Student: The site on this nuclear transport factor 2 family protein from Streptomyces mixes greasy side chains with arginines, glutamates and polar amides. How does a minibinder cover the nonpolar patches while still accommodating the charges?

The target sequence is: MMNATPTHTPRAGELATKIVEAAGDPDTIASLISEDVTWWITPSIPAEIMESVTHGREAMRENLRRVFSTLYQTGTVRTVVHDAITEGNLGAARWTMTGKFANGALFENDYALWVEAKDGLVVRVWEYTDMAHSTAQSQAGIQS

The starting binder is: MEELKKLIDKLTEDERFMIRVFFYLFYPLAKDVDELLKMHKRFFQLDPEEAEKYDDVLEEIYKNKDDFFKELKK

Predicted complex (target, then binder):
């Protein structure tokens, strides 16, 4: 038995934190979101290249699996949650993710995750990051 | 566009995703298609056989780049 789960309904900020801590684990993230979830990310590139809004748990599970298995080296992603807040059904977490791109180059990105909770699951996600910084790190990785 | 569709149809969904993301991010940095192919090989650490698999589709995307981006911006 790895963990004893608390008997209370998780607060929205706790759900946000759990999602962040499960980065690289699409199945765990899928267990925290509702079947009809909407997951929005900062729309920095055309949706046809990389979706900025995903509808549904299974679509999100597949998108997460694809991202973490193609763009990054498996097992290298780490997250640090700096703080989290809860206000009613809304929650937020501020966090940093580090890891290695497919070519082994290091990255470090800061994020904010905003969530809406219902019945112990996340029904809405807004994910914010500095896409200019993220893109520049990807591009610099070719030069190393 | 018909040749591009044929080449894309031979790819898995993961391969299509990787190529779309790669092309969008690195096309502006490449002077020509030859440089783009080298960037692709380096970014994913592809050996020569792996790189050959994708070179045709990347060349076809590059040849049709205006139409490719135009269709994505609908």

Tutor: All structures and binding effects here come from a predictive model, and none is measured in a laboratory. The binder's second helix makes most of the starting contacts. It runs from the target's helical stretch around R65, R66 and T70, past the loop bearing I45 to M50, to another target helix carrying T135 to I142. The binder's third helix, the loop after it and its fifth helix add further contacts. We compare each mutant with the parent sequence, meaning the best design so far.

Student: What does D47S do?

Tutor: It is predicted to be tolerated, with about the same result, so the parent sequence stays. Neither aspartate nor serine at this binder loop position has a steady target contact. Elsewhere, binder F69 takes over from L72 against the target's E48, with no evident net effect.

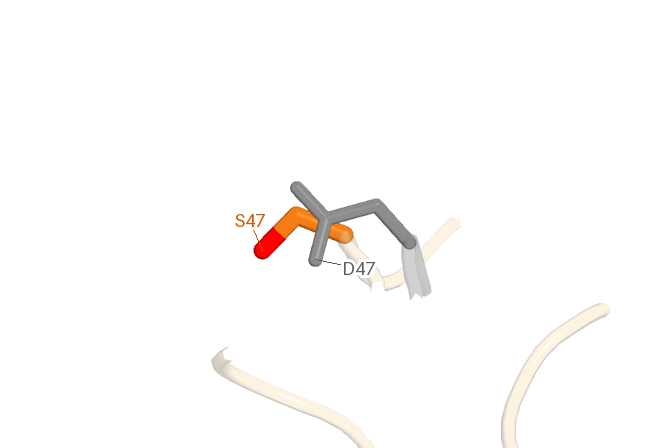
D47S, with no target residue near enough to draw; close-ups show old side chains in gray, new ones in orange and target residues in blue. Each close-up shows one of several predicted models, with close polar atoms joined by dashes; the text counts only contacts that most of the models share.

Student: And D14W/M18N/R20Y?

Tutor: The modelled interaction gets far weaker, and the mutant cannot be placed reliably on the target. In the parent sequence, D14 forms salt bridges with the target's R65 and R66, M18 rests on its T70, and R20 lies against its I49. Tryptophan cannot replace a negative charge, asparagine is shorter and more polar than methionine, and tyrosine is stiffer than arginine. Any of these could contribute.

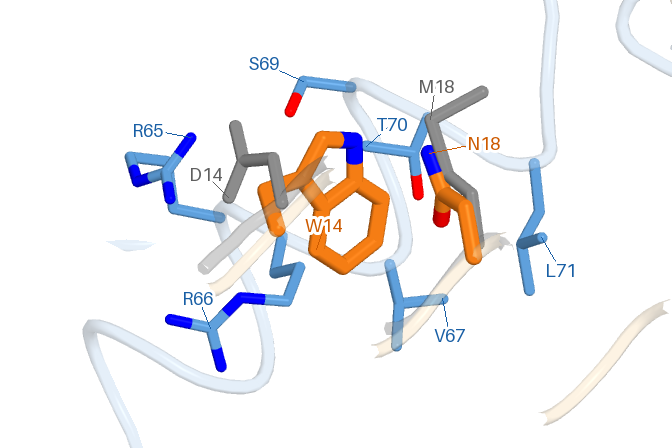
D14W and M18N laid onto the parent's pose, near target R65, R66, V67, S69, T70 and L71.

Student: How about F17W?

Tutor: It is predicted to impair binding. F17, on the second helix, nestles among the target's M50, R66, V67 and L71. The tryptophan mutant has no dependable bound structure, so I can only infer that the larger ring, with its polar NH, fits this mostly greasy patch less well.

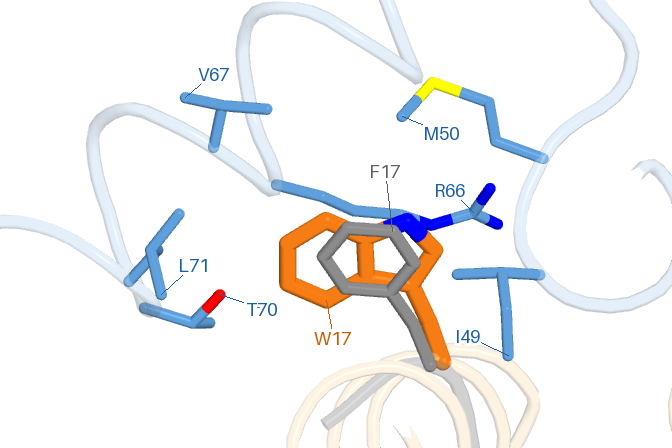
F17W amid target I49, M50, R66, V67, T70 and L71.

Student: What happens with Y24L?

Tutor: That is predicted to be severely damaging. Y24 spreads across I45, P46 and I49 of the target loop, whereas with leucine the binder's position becomes uncertain. Aromatic rings stack well against proline, and leucine probably lacks the reach and flat face to cover this surface.

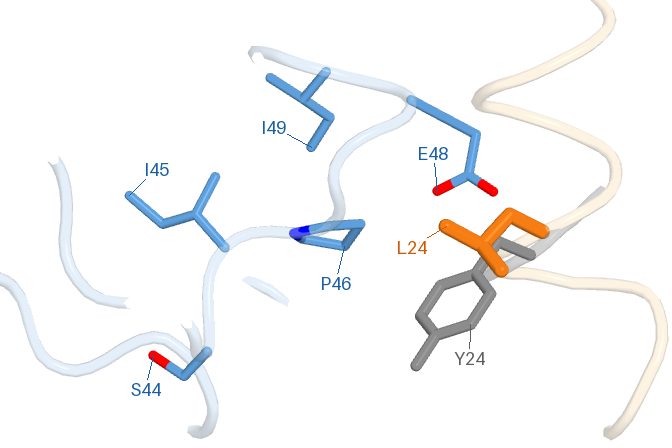
Y24L beside target S44, I45, P46, E48 and I49.

Student: What about M18A?

Tutor: Predicted binding is essentially unchanged, and methionine stays. It lies against the target's T70, which alanine only grazes. That contact seems to contribute little, and alanine suits a helix well.

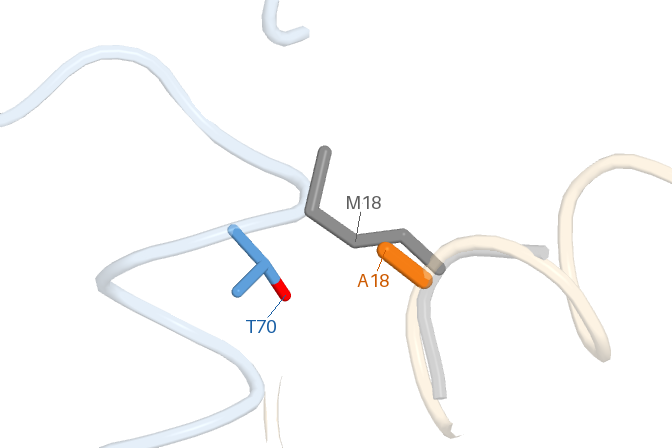
M18A next to target T70.

Student: How does L72K fare?

Tutor: The modelled interaction gets weaker. L72, on the fifth helix, leans on the target's E48. Lysine might be expected to pair with that glutamate, but no convincing complex emerges. Since D47S loses the same contact harmlessly, leucine may matter more for holding the binder's own helices together.

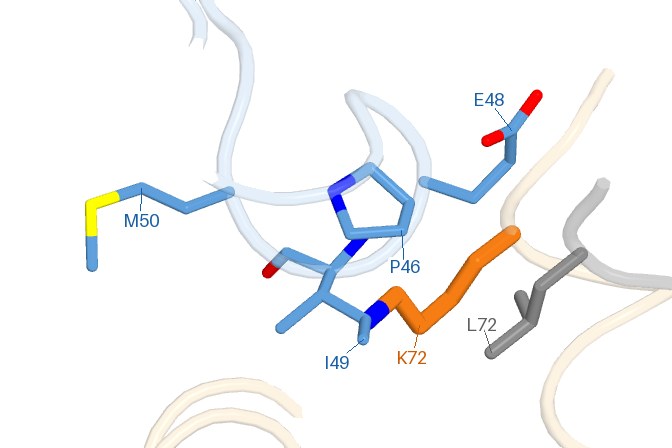
L72K laid onto the parent's pose, near target P46, E48, I49 and M50.

Student: And R20M?

Tutor: It is predicted to be damaging, and the binding arrangement becomes unclear. R20 lies along the target's I49. Methionine could offer similar nonpolar contact, so the loss suggests that arginine's charged, hydrogen-bonding tip is also useful beside this loop.

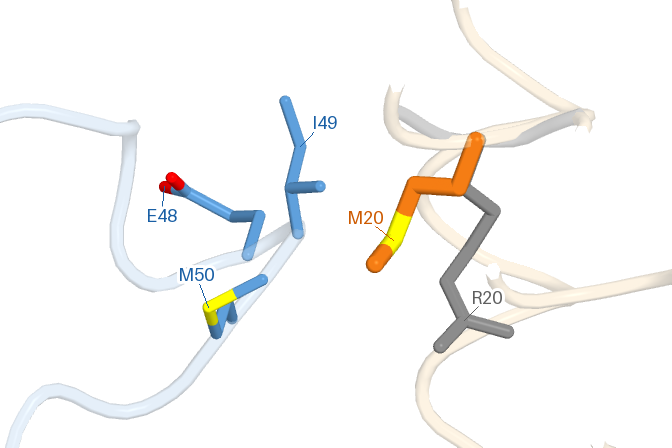
R20M beside target E48, I49 and M50.

Student: What comes of E13D/F17Y/R20I?

Tutor: The combination is predicted to impair binding greatly, leaving no trustworthy placement. Aspartate shortens binder E13, which forms a salt bridge with the target's R66. Tyrosine adds a hydroxyl where F17 meets the target's M50, V67 and L71, and isoleucine removes the long, charged side chain next to its I49. These effects cannot be separated.

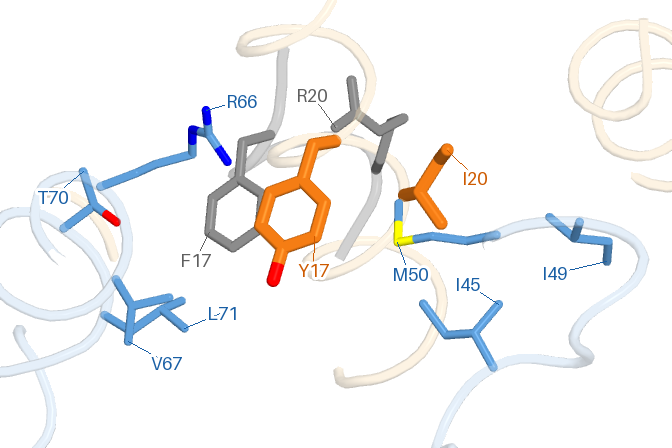
F17Y and R20I with target I45, I49, M50, R66, V67, T70 and L71.

Student: What about M18R/L25F/Q45P?

Tutor: Here the modelled interaction weakens, and the contacts cannot be read with confidence. In the parent sequence, M18 meets the target's T70, L25 touches its T135 and makes a backbone hydrogen bond with its Q139, and Q45 hydrogen-bonds to the backbone of its N103. An added charge, a bulkier ring or a stiffened loop could each be responsible.

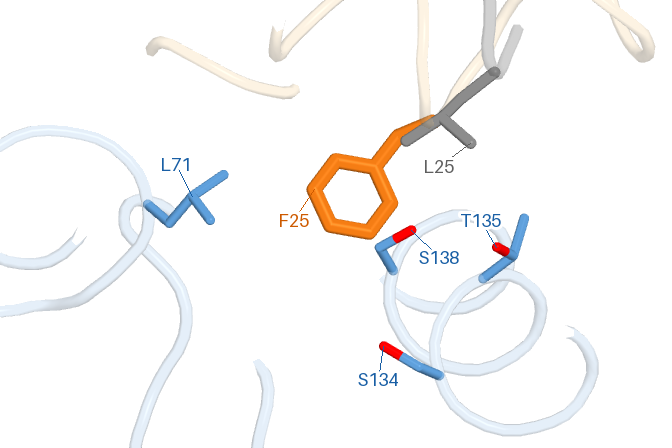
L25F near target L71, S134, T135 and S138.

Student: And L72P?

Tutor: Proline is predicted to impair binding, and the model cannot settle on a complex. It removes the leucine that meets the target's E48 and lacks the backbone NH that a helix uses. As with lysine, losing leucine's nonpolar bulk may unsettle this end of the binder.

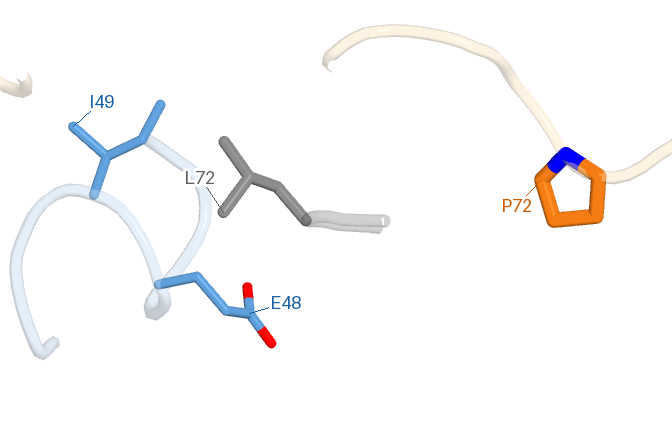
L72P laid onto the parent's pose, near target E48 and I49.

Student: What does D14H do?

Tutor: The modelled interaction gets much weaker, with no reliable docking. D14 sits against the target's T70 and pairs with its R65 and R66, despite the nearby negative charge of its E62. Histidine cannot supply those salt bridges. This single replacement points to the carboxylate as important, which also fits the mutant containing D14W.

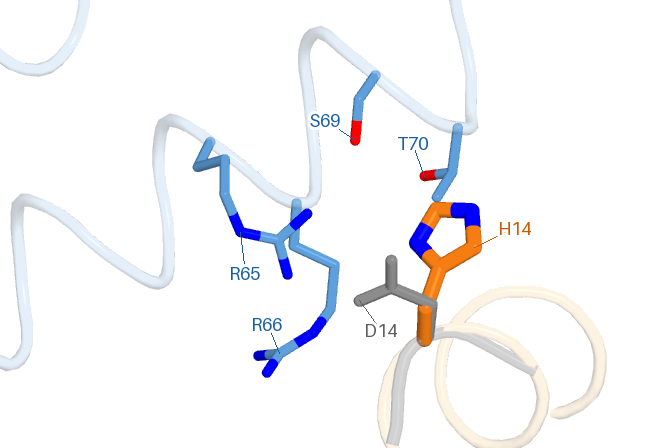
D14H laid onto the parent's pose, near target R65, R66, S69 and T70.

Student: How about M18N/F26H/L29N?

Tutor: Together they are predicted to be damaging, and the binder's placement is doubtful. Besides M18 on the target's T70, the parent sequence has F26 against the target's S138, Q139 and I142, and L29 against its Q139. All three positions become more polar, plausibly losing useful nonpolar contact, though none can be singled out.

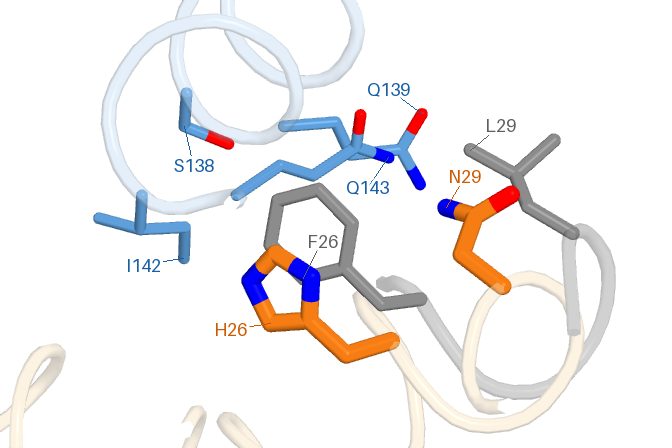
F26H and L29N beside target S138, Q139, I142 and Q143.

Student: And F44H?

Tutor: It is predicted to be highly damaging, with no well-defined complex. F44, on the third helix, only brushes the target's T70 and A102, so its contacts do not explain the size of the loss. Perhaps it supports the binder's core in a way that the smaller, polar histidine cannot.

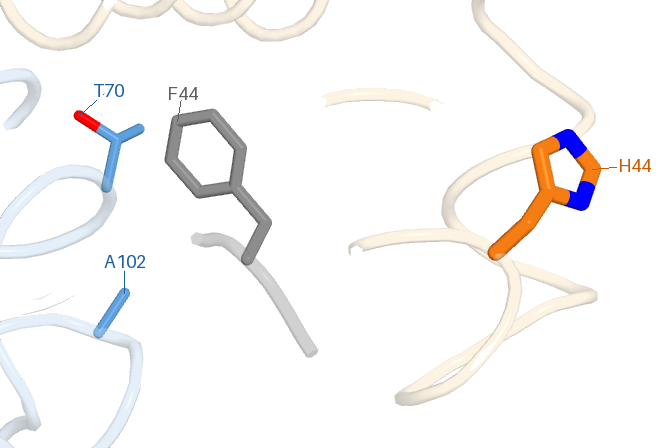
F44H laid onto the parent's pose, near target T70 and A102.

Student: What about F44Q?

Tutor: The modelled interaction again becomes far weaker, and the bound structure is unresolved. Glutamine replaces the ring skimming the target's T70 and A102 with a flexible amide. Both replacements are polar, which suggests a need for hydrophobic bulk here.

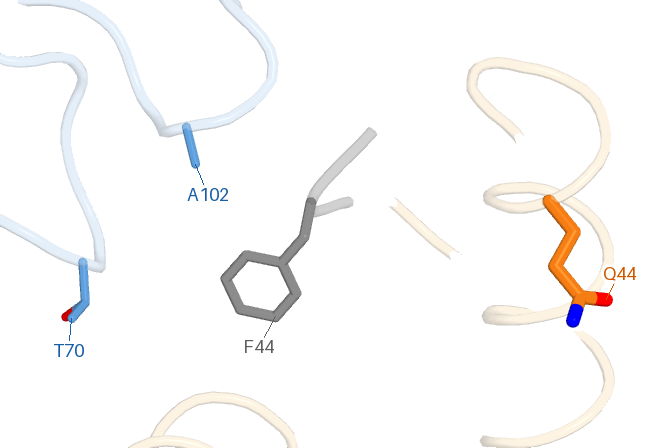
F44Q laid onto the parent's pose, near target T70 and A102.

Student: What happens with K38E/R42Q/F69L?

Tutor: This is predicted to improve binding, and it becomes the parent sequence. Binder positions 38, on the third helix, and 69, on the fifth, have no steady target contact before or after. Q42, like the arginine it replaces, only just reaches the target's N103 and I142. Meanwhile, the target's S138 exchanges contact with binder F26 for L25. These small shifts do not explain the gain. Reduced positive charge or altered internal packing might, but no replacement can be credited alone.

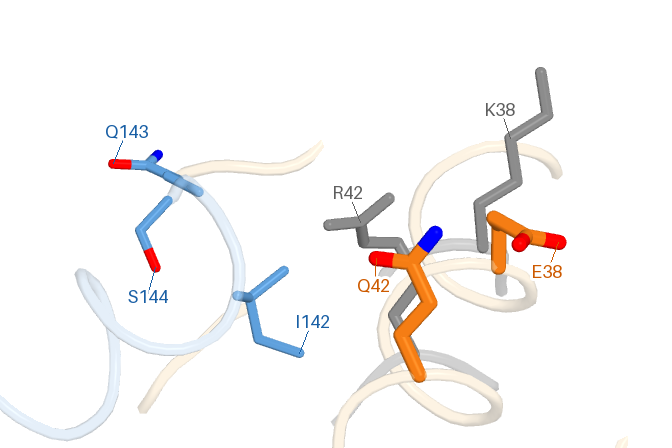
R42Q and K38E with target I142, Q143 and S144.

Student: And Q45G?

Tutor: The modelled interaction gets stronger, so glycine is carried forward. In the current parent sequence, Q45 lies against the target's N103. Glycine keeps only a glancing contact, but binder Q42 gains a backbone hydrogen bond with N103. A smaller, more flexible loop residue may let the end of the third helix settle against the target.

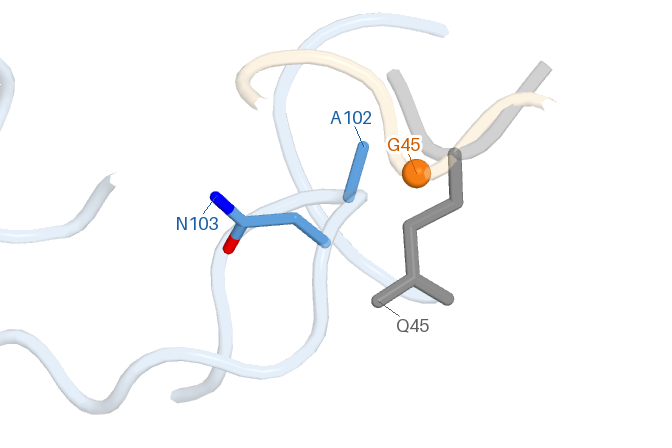
Q45G near target A102 and N103.

Student: What does E13K do?

Tutor: It is predicted to be tolerated, with no clear gain or loss, and glutamate is retained. By now binder E13 has only a faint contact with the target's R66, as does lysine. That even a charge reversal matters so little suggests this position is peripheral, unlike its neighbour D14.

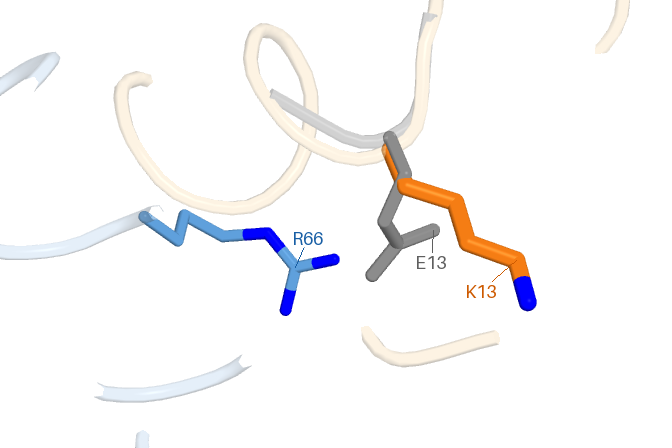
E13K beside target R66.

Student: How about L36F?

Tutor: It is predicted to be advantageous and joins the parent sequence. Neither leucine nor phenylalanine at this third-helix position touches the target steadily, although binder L72 regains contact with the target's E48. The larger ring may fill out the binder's interior and help position its helices, but the contacts alone do not establish that.

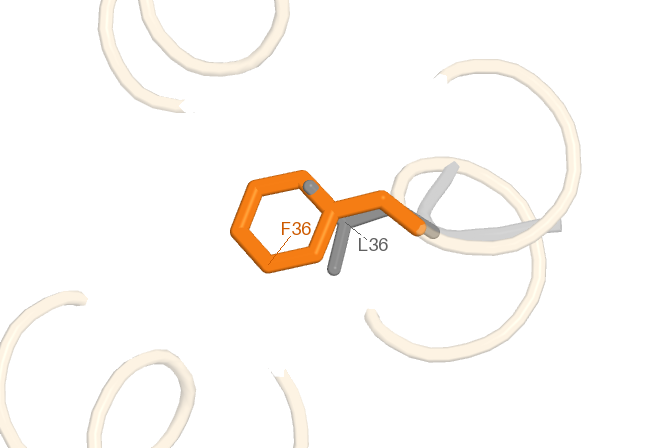
L36F, with no target residue close enough to draw.

Student: Which design comes out best overall?

Tutor: The one carrying L36F/K38E/R42Q/Q45G/F69L. It is predicted to bind far better than the starting design, with a confidently modelled interface.

Its sequence is: MEELKKLIDKLTEDERFMIRVFFYLFYPLAKDVDEFLEMHKQFFGLDPEEAEKYDDVLEEIYKNKDDFLKELKK

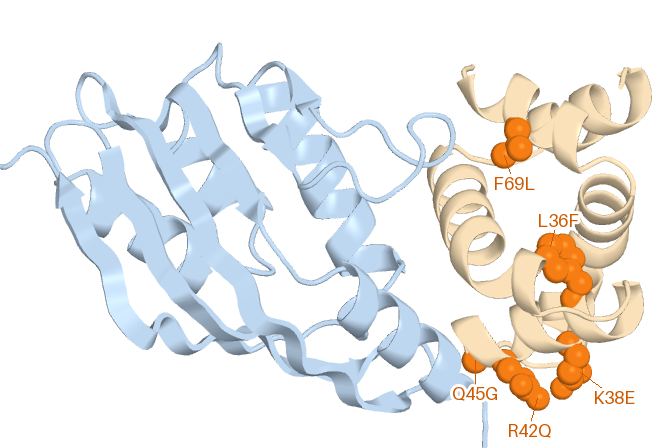
The whole final complex, with the target in pale blue, the binder in pale orange and side chains that differ from the start as orange spheres.

Student: So what does this target want from a binder?

Tutor: The predictions favor preserving the second helix's main contacts. That means an acidic side chain at binder position 14 for the target's R65 and R66, phenylalanine at 17 for the patch around its M50, V67 and L71, and tyrosine at 24 across its I45, P46 and I49. They also favor arginine at 20, which in the final model hydrogen-bonds to the backbone of the target's I49.

Binder V21 adds contact with the target's L71, while L25, F26, L29, M39 and F43 cover the target helix from T135 to I142. Nonpolar side chains look suitable there, though none is tested alone. Beside the target's N103, the predictions favor glycine at binder position 45, with Q42 making a backbone hydrogen bond. Positions 13, 18 and 47 appear to allow some freedom.

The predictions argue against removing the charge at 14 or 20, enlarging the ring at 17, swapping the ring at 24 for leucine, making 44 polar, or putting lysine or proline at 72. The predicted gains come from the edge of the interface and from residues away from it, so the favored design keeps its central contacts and refines the structure that supports them.